Design review: a nanobody against a bacterial GIY-YIG domain-containing protein

The target is a GIY-YIG domain-containing protein from Bacteria division WOR-3, and the site in question poses a mixed chemical problem. Its centre is a helix carrying aromatic rings, a histidine and an asparagine side by side, so a binder must fill greasy space and still satisfy polar groups. On one flank, the target's first few residues offer mostly backbone to pair with, next to a tryptophan. On the other, a loop near the end of the chain presents small nonpolar side chains. The binder is a nanobody, a single antibody domain with three variable loops (CDRs). Structures and outcomes alike come from computation on modelled interfaces; nothing here has been measured.

Target sequence: MRGPYLLRPLQVDIIVPSGVGGVFCLAKNPRKVVFVGRAEQDLRDAIKAYWKQYEFFWFEPALSKRECYINHCYCYHNQMGNGGLDDDTHPAPPEKMDIKCPVCGK

Starting nanobody sequence: QVQLQQSGGGLVQAGGSLRLSCAASGRTDSISRMGWFRQAPGKEREFVGGIYVKNGKTTYADSVRGRFTISRDDAKATVYLQMNSLKPEDTAVYYCATLTYSTGRGSFTYELIWGQGTQVTVSS

Folding the sequences together gives this model.
């Protein structure tokens, strides 16, 4: 995961590549991640959608929907061990793919 | 760099008990979750249960809930799987796994590190 960076539209445009998927983490305080998400198609647009809701972001690009989901699960479980998330719902697999979480099998 | 050494296992009669151990060495401070998987012949590897290191919360697969218990010895970086009321369908190779993180220049990654596996055979 690369970061933390300030979550501002111009900053996201400079740092995050366009047209790629990946995993991202968000925080109001750079010492405590409270949100983990993924984008299967455009990581830059997904992070910018949270402008004014969070102050900091981390990200890691991924090459496929499978890789995005696997990395999302890794981040989710790591953050669940570190103090939890605003939304603790386990990541849903990509549509029409039979992939189980590598950490917990869900 | 984390290495896992498993011990325990063997042959046991249905209704019996076994305790498996998984000892971590190396950069054990990078471990966020420890868990157990199993693989029966001709089947996919499946999750059995896991424990979060910092808060001690455990989760279990439905097939083992109430029969298996995970515990951890923080001082030894070791996780245990206590298996009670064993059934022939619990026969499998059991793998310990750890979720770890590593750091690089301005980034970090997560990965699963696997133990060598140990055979558990439950006879009727």

Both chains are numbered sequentially from their first residue, not by an antibody scheme. In the starting model, binder Tyr52 (CDR2) lies against target His77, Met80 and Gly81 and hydrogen-bonds to His77, while binder Lys54 hydrogen-bonds to target Asn82. From CDR1, binder Ser32 hydrogen-bonds to target Asn78. In CDR3, binder Leu99, Tyr110 and Leu112 cover target Tyr74 and its neighbours, and binder Phe108 sits on target Met1 and Trp58. Binder framework residues Phe37 and Phe47 rest on target Val103. This design is the first baseline.

The first variant combines Tyr52→Ser, Phe108→Tyr and Thr109→Ser. Tyr52 and Phe108 make the contacts just described, and Phe108 also pairs backbone to backbone with target Met1; binder Thr109 has no steady partner. Per the model, the trio probably impairs recognition of the target severely, and the baseline stands. The complex is no longer placed with confidence, so no new contacts can be read. Serine's lack of a ring to cover His77 may contribute, but the three mutations are not separable.

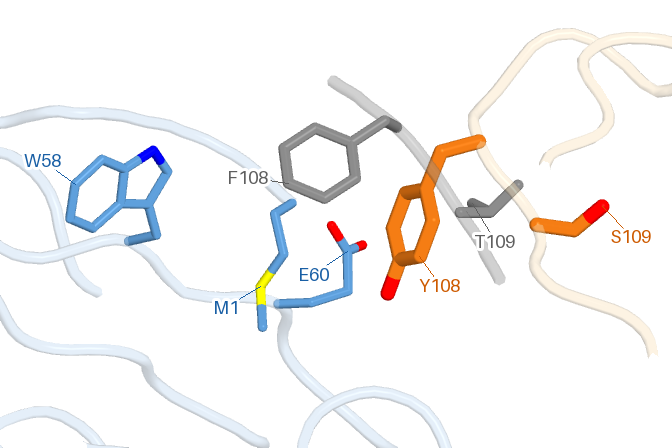
Phe108→Tyr and Thr109→Ser near target Met1, Trp58 and Glu60, with the old side chains gray, the new ones orange and the target's residues blue. The close-ups each come from a single predicted structure, whose polar contacts are dashed; a bond that most other predictions lack is treated as absent in the text.

The next variant carries Tyr52→Met, Leu99→Glu and Tyr110→Leu. Binder Leu99 touches target Tyr74, His77, Asn78 and Val103; Tyr110 covers target Tyr74, Cys75 and Asn78 and hydrogen-bonds to Asn78. Logged outcome for the trio: binder likely far looser than the baseline, which is kept. The model again gives no trustworthy placement. Putting a charged glutamate where leucine met largely nonpolar surface is one plausible cause among three.

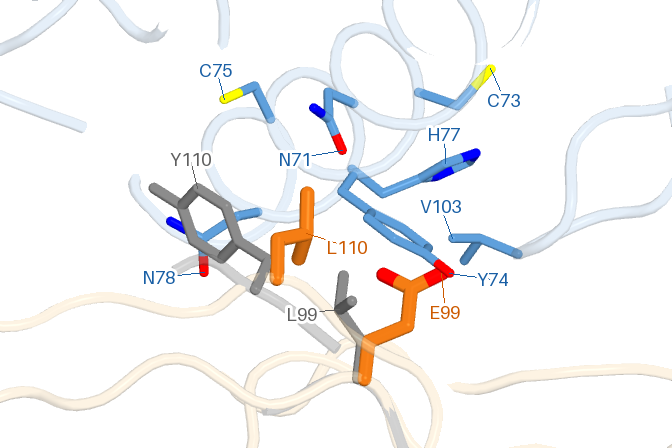
Leu99→Glu and Tyr110→Leu beside target Tyr74, His77, Asn78 and Val103.

Ser107→Ile is tested alone. Binder Ser107, in CDR3, has only slight contact with target Met1 and Arg2. Status of Ser107→Ile: predicted affinity about level with the baseline, so the mutation is not carried forward. Ile107 keeps a marginal touch on target Met1 and loses the one on Arg2. With so little contact before or after, a small effect is unsurprising.

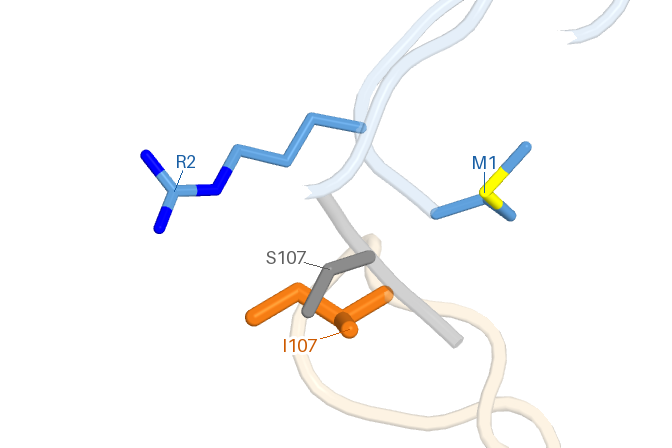
Ser107→Ile near target Met1 and Arg2.

Another triple variant brings Tyr52→Ser, Phe108→Val and Tyr110→Asn. It alters binder contacts at the target helix (His77, Met80 and Gly81 for Tyr52; Tyr74, Cys75 and Asn78 for Tyr110) and at target Met1 and Trp58 for Phe108. Per the model, this combination probably impairs recognition of the target by a wide margin, and the baseline is unchanged. No reliable interface remains to inspect. All three aromatic rings are gone, which probably removes much nonpolar coverage, though the share of each is unknown.

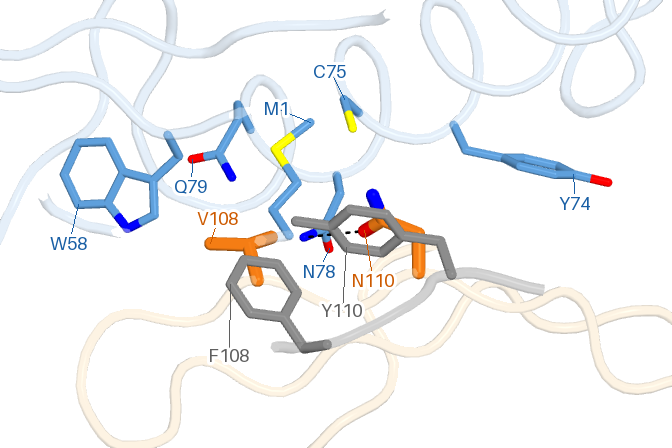
Phe108→Val and Tyr110→Asn near target Met1, Trp58, Tyr74, Cys75 and Asn78.

Tyr52→His, made alone, is a more conservative test of CDR2. The binder's tyrosine contacts target His77, Met80 and Gly81 and hydrogen-bonds to His77; histidine is also aromatic and polar, but smaller. Logged outcome for Tyr52→His: binder likely looser than the baseline, which stays. The modelled placement loses its confidence. The smaller ring may simply cover less of the target's helix.

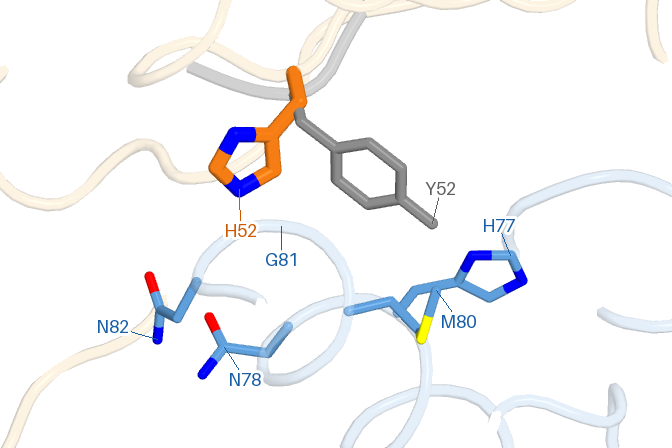
Tyr52→His facing target His77, Met80 and Gly81.

Arg33→Thr, Tyr52→Leu and Tyr110→Ile come together next. Binder Arg33, in CDR1, only grazes target His77, Val103 and Cys104, whereas Tyr52 and Tyr110 hold their established places on the target's helix. Status of this trio: predicted affinity strongly diminished versus the baseline, and nothing is carried forward. The contacts cannot be resolved with confidence. Leucine at 52 offers nonpolar bulk but cannot replace tyrosine's hydrogen bond, a possible factor that this combination does not isolate.

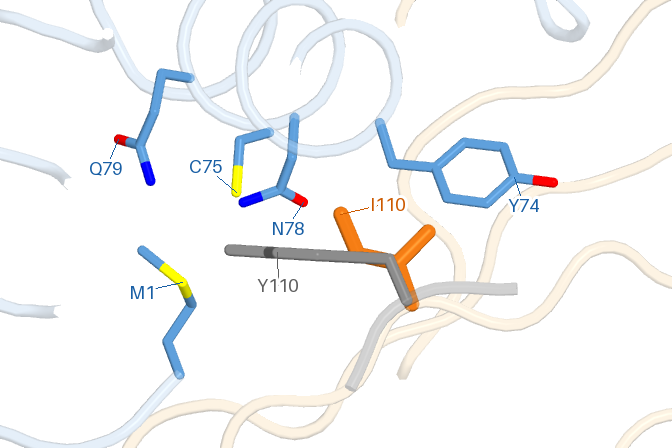
Tyr110→Ile near target Met1, Tyr74, Cys75 and Asn78.

Tyr52→Thr, alone, keeps a hydroxyl at this binder position but removes the ring that lies over target His77, Met80 and Gly81. Per the model, Tyr52→Thr probably impairs recognition of the target heavily; the baseline remains. No dependable placement is found. Since this is a single mutation, the loss belongs to position 52, and the missing aromatic surface is the likeliest reason.

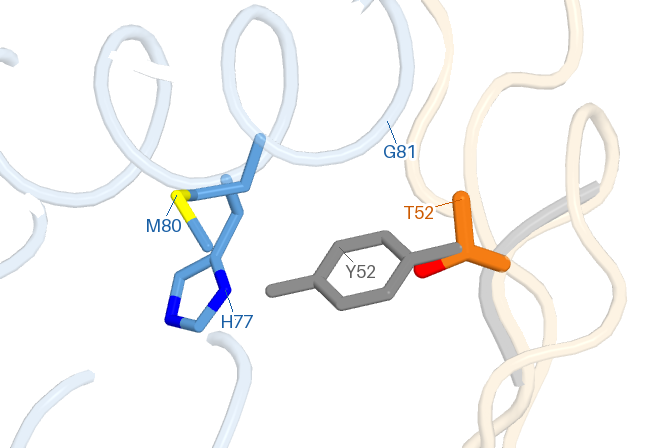
Tyr52→Thr at target His77, Met80 and Gly81.

Tyr110→Ile is now made by itself. The binder's tyrosine touches target Tyr74, Cys75 and Asn78 and hydrogen-bonds to Asn78; isoleucine can offer only nonpolar contact. Logged outcome for Tyr110→Ile: binder likely tighter than the baseline, so Ile110 is carried forward. It still covers the same three target residues without the hydrogen bond, and the one from binder Lys54 to target Asn82 also disappears. The gain probably reflects a better nonpolar fit that outweighs those losses.

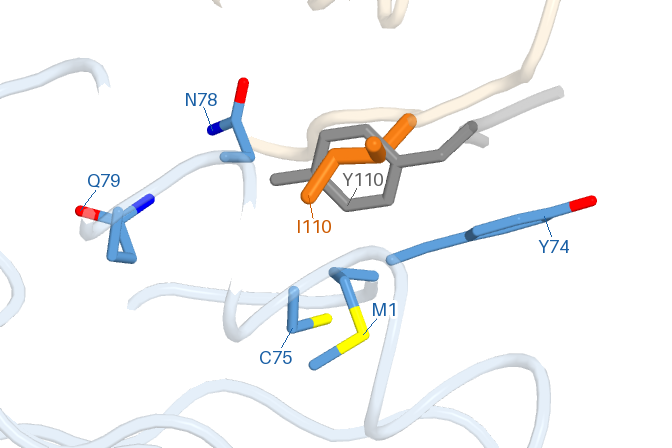
Tyr110→Ile near target Tyr74, Cys75 and Asn78.

On the Ile110 baseline, a variant adds Arg33→Tyr, Leu99→Met and Leu112→Val. Binder Arg33 makes only light contact around target Val103, Leu99 covers target Tyr74, His77 and Asn78, and Leu112 rests on Tyr74. Status of the trio: predicted affinity greatly diminished versus the baseline, which is retained. Yet Tyr33 now sits on target Val103, Met99 keeps Leu99's contacts and adds Val103, and Val112 stays on Tyr74. These contacts do not explain the drop.

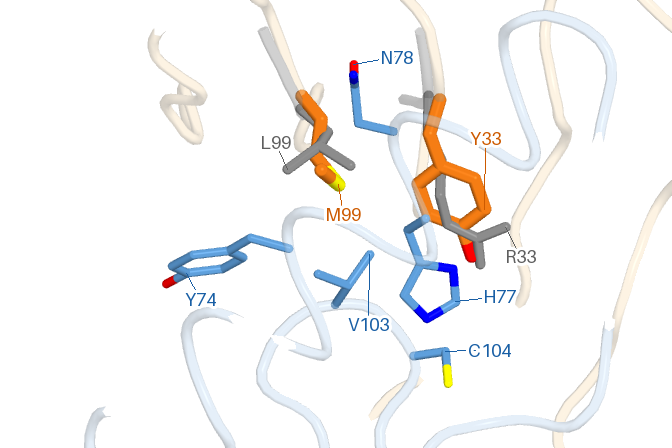
Arg33→Tyr and Leu99→Met near target Tyr74, His77, Asn78 and Val103.

Tyr101→Thr, a single CDR3 mutation, replaces a binder ring that rests on target Asn78 with a small, branched side chain bearing a hydroxyl. Per the model, Tyr101→Thr probably enhances recognition of the target, and Thr101 joins Ile110 in the baseline. Thr101 forms a hydrogen bond with target Asn78. A polar partner for that polar side chain may be worth more than the ring's contact.

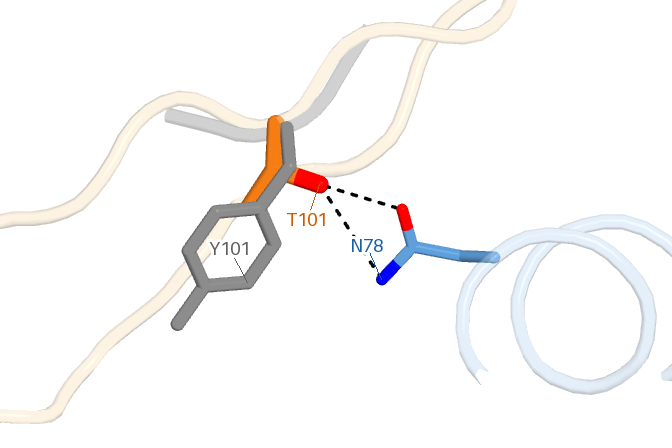
Tyr101→Thr at target Asn78.

The following variant holds Leu99→Met, Ser107→Ala and Phe108→Tyr. In the current baseline, binder Ser107 hydrogen-bonds to the backbone of target Gly3 through both its own backbone and its side chain; Leu99 lies against the target's helix and Val103, and Phe108 against Met1 and Trp58. Logged outcome for the trio: binder likely looser than the baseline, which stays. The nanobody is modelled in a different position, with Met99 on target Ala49 and Tyr50, Ala107 on Gln41, and Tyr108 on Arg38 and Glu40. Alanine cannot make serine's side-chain hydrogen bond, which may weaken the original placement, but no single mutation can be blamed.

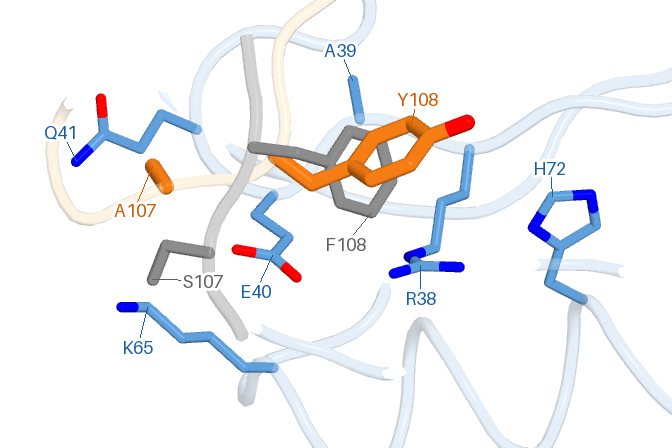
Ser107→Ala and Phe108→Tyr near target Arg38, Glu40 and Gln41, with the old binder laid onto the new pose.

Leu99→Phe, Thr101→Ser and Arg105→Lys form another trio. Binder Leu99 makes broad helix contact, Thr101 hydrogen-bonds to target Asn78, and Arg105 barely reaches target Gly3. Status of this trio: predicted affinity sharply diminished versus the baseline, so it is left behind. The model cannot settle on a placement. Serine keeps a hydroxyl and lysine a positive charge, so phenylalanine's extra bulk at 99 is a reasonable suspect, no more.

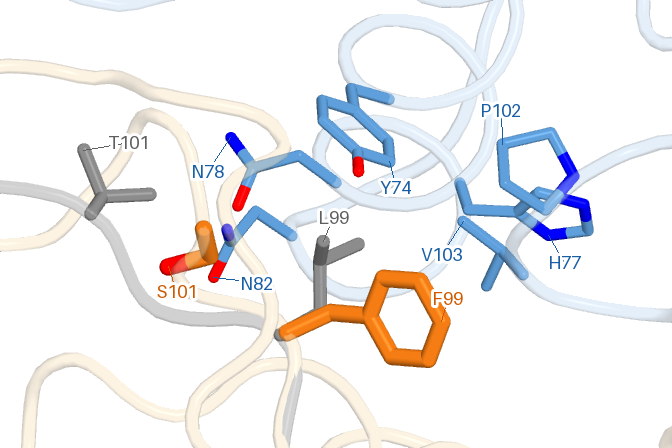
Leu99→Phe and Thr101→Ser near target Tyr74, His77, Asn78 and Val103.

Tyr52→His returns, joined by Gly106→Glu and Ile110→Leu. Binder Tyr52 and Ile110 both serve the target's helix, while the backbone of Gly106 hydrogen-bonds to target Trp58. Per the model, the combination probably impairs recognition of the target severely, leaving the baseline as it was. No contact can be assigned with confidence. The smaller ring at 52 may again cost coverage, but the contributions of Glu106 and Leu110 remain unknown.

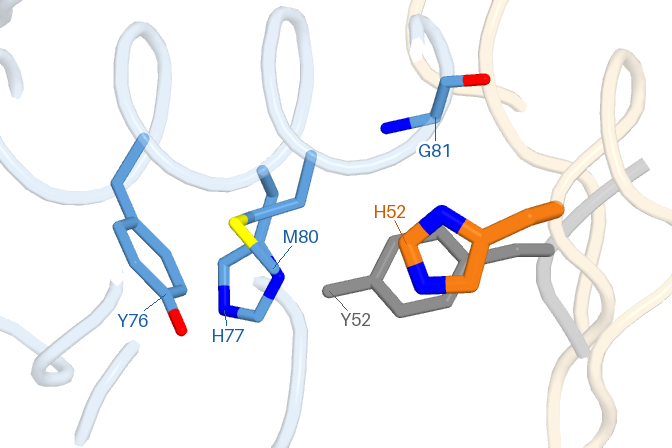
Tyr52→His near target Tyr76, His77, Met80 and Gly81.

Next come Lys54→Pro, Gly106→Phe and Phe108→Met. Binder Lys54 has slight contact with target Gly81 and Asn82, Gly106 uses its backbone to reach target Trp58, and Phe108 covers Met1 and Trp58. Logged outcome for the trio: binder likely far looser than the baseline, which is kept. Pro54 rests on target Gly81, Phe106 pairs backbone to backbone with Gly3 instead of bonding to Trp58, and Met108 retains Phe108's contacts. Losing the hydrogen bond to Trp58 may hurt, but it does not clearly account for so large a drop.

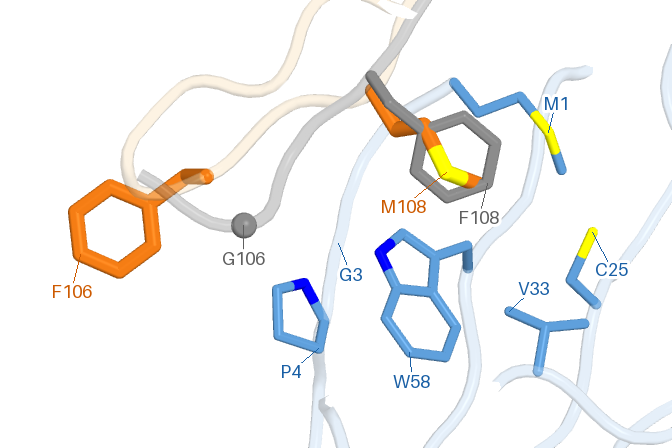
Gly106→Phe and Phe108→Met near target Met1, Gly3, Pro4 and Trp58.

Ser32→Gly, Arg33→Glu and Leu99→Lys are tried together. Binder Ser32 touches target Asn78 and Gly81 and hydrogen-bonds to Asn78; Arg33 contributes little; Leu99 spans target Tyr74, His77, Asn78 and Val103. Status of the trio: predicted affinity profoundly diminished versus the baseline, which does not change. The nanobody shifts to another pose, where Glu33 and Lys99 hydrogen-bond to target Gln53, Lys99 also touches Ala49 and Tyr50, and Gly32 has no steady partner. Charged lysine is probably a poor substitute for leucine in the original contact, though the mutations are not separated.

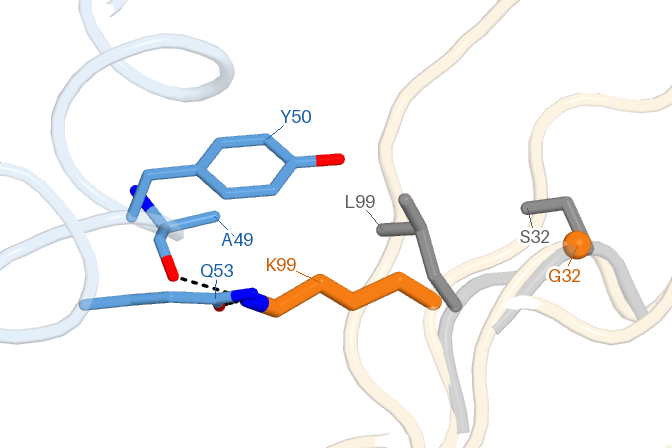
Ser32→Gly and Leu99→Lys near target Ala49, Tyr50 and Gln53, with the old binder laid onto the new pose.

A variant with Arg33→Tyr, Ser102→Ile and Ser107→Asp follows. Binder Arg33 sits lightly near target Val103, Ser102 has no steady contact, and Ser107 holds target Gly3 by backbone and side chain. Per the model, the trio probably leaves recognition of the target about intact, and the baseline is not replaced. Tyr33 rests on target Val103 and its side chain hydrogen-bonds to that residue's backbone; Ile102 remains without a partner. Asp107 keeps only the backbone pairing with Gly3, and binder Leu99 loses contact with target Asn78. Gains and losses may roughly cancel.

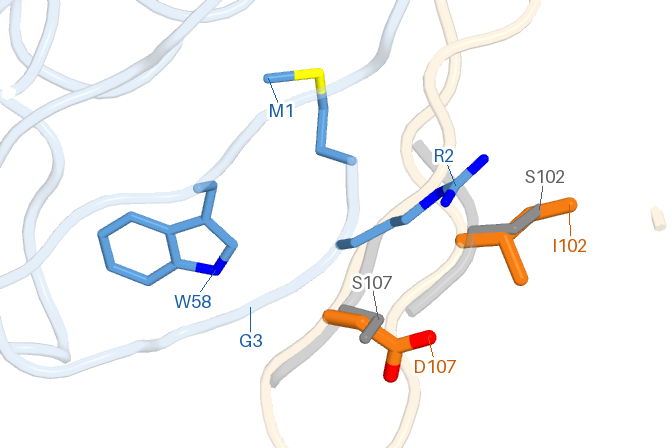
Ser102→Ile and Ser107→Asp near target Met1, Arg2, Gly3 and Trp58.

Asp29→Phe, Gly104→Ser and Arg105→Gly are introduced as a set. Binder Asp29 and Gly104 have no steady target contact, and Arg105 only brushes target Gly3. Logged outcome for the set: binder likely tighter than the baseline, so all three mutations are carried forward. Phe29 and Ser104 still have no steady partner, and Gly105 barely meets target Gly3 and Pro4. The contacts do not explain the gain, and none of the three can claim it alone.

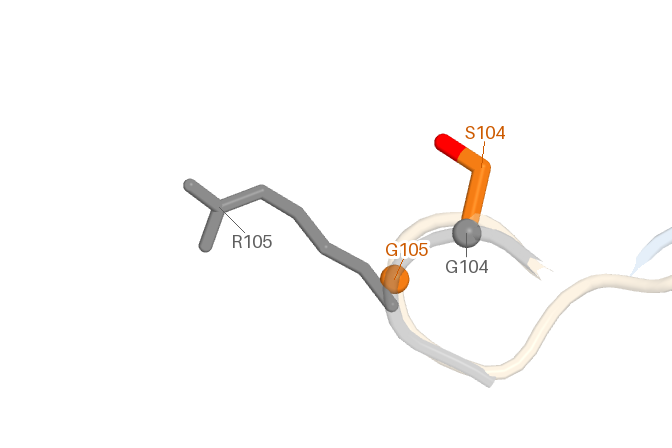
Gly104→Ser and Arg105→Gly in the binder's CDR3, with no target residue close enough to be drawn.

This last variant is the overall best. It combines Asp29→Phe, Tyr101→Thr, Gly104→Ser, Arg105→Gly and Tyr110→Ile, and is predicted to be far better than the starting design, with a confidently modelled interface.

Final nanobody sequence: QVQLQQSGGGLVQAGGSLRLSCAASGRTFSISRMGWFRQAPGKEREFVGGIYVKNGKTTYADSVRGRFTISRDDAKATVYLQMNSLKPEDTAVYYCATLTTSTSGGSFTIELIWGQGTQVTVSS

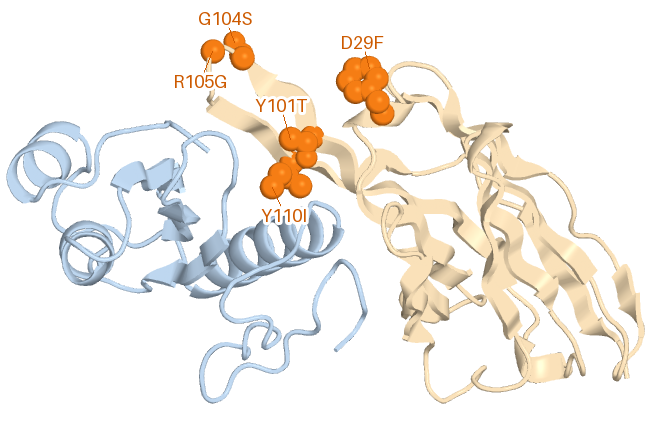
The whole final complex, with the target pale blue, the binder pale orange and the side chains that differ from the start shown as orange spheres.

What this target wants, as far as the predictions favor anything, is a full-sized tyrosine at binder position 52, over target His77, Met80 and Gly81. Histidine and threonine each lose there alone, and serine, methionine and leucine appear only in losing combinations. Position 110 favors isoleucine against target Tyr74, Cys75 and Asn78; leucine and asparagine remain unisolated. Position 101 favors a small hydroxyl side chain, threonine, for target Asn78; serine there is unresolved.

Leucine at 99 and phenylalanine at 108 are the safer choices, since every variant replacing either one fares worse, though always with other mutations present. Charge at 99 looks especially risky. Keeping Ser32 for target Asn78 and Gly106 for its backbone bond to Trp58 is prudent on similarly mixed evidence. Position 107 seems more forgiving: isoleucine alone and aspartate in company hold level, while alanine appears only in a losing trio. Tyrosine at 33 gives mixed results, so its effect depends on context or on its companions. Phe37 and Phe47, which meet the target's Val103 loop, are untested and best left alone. The gain from positions 29, 104 and 105 should be treated as a package until each mutation is tried separately.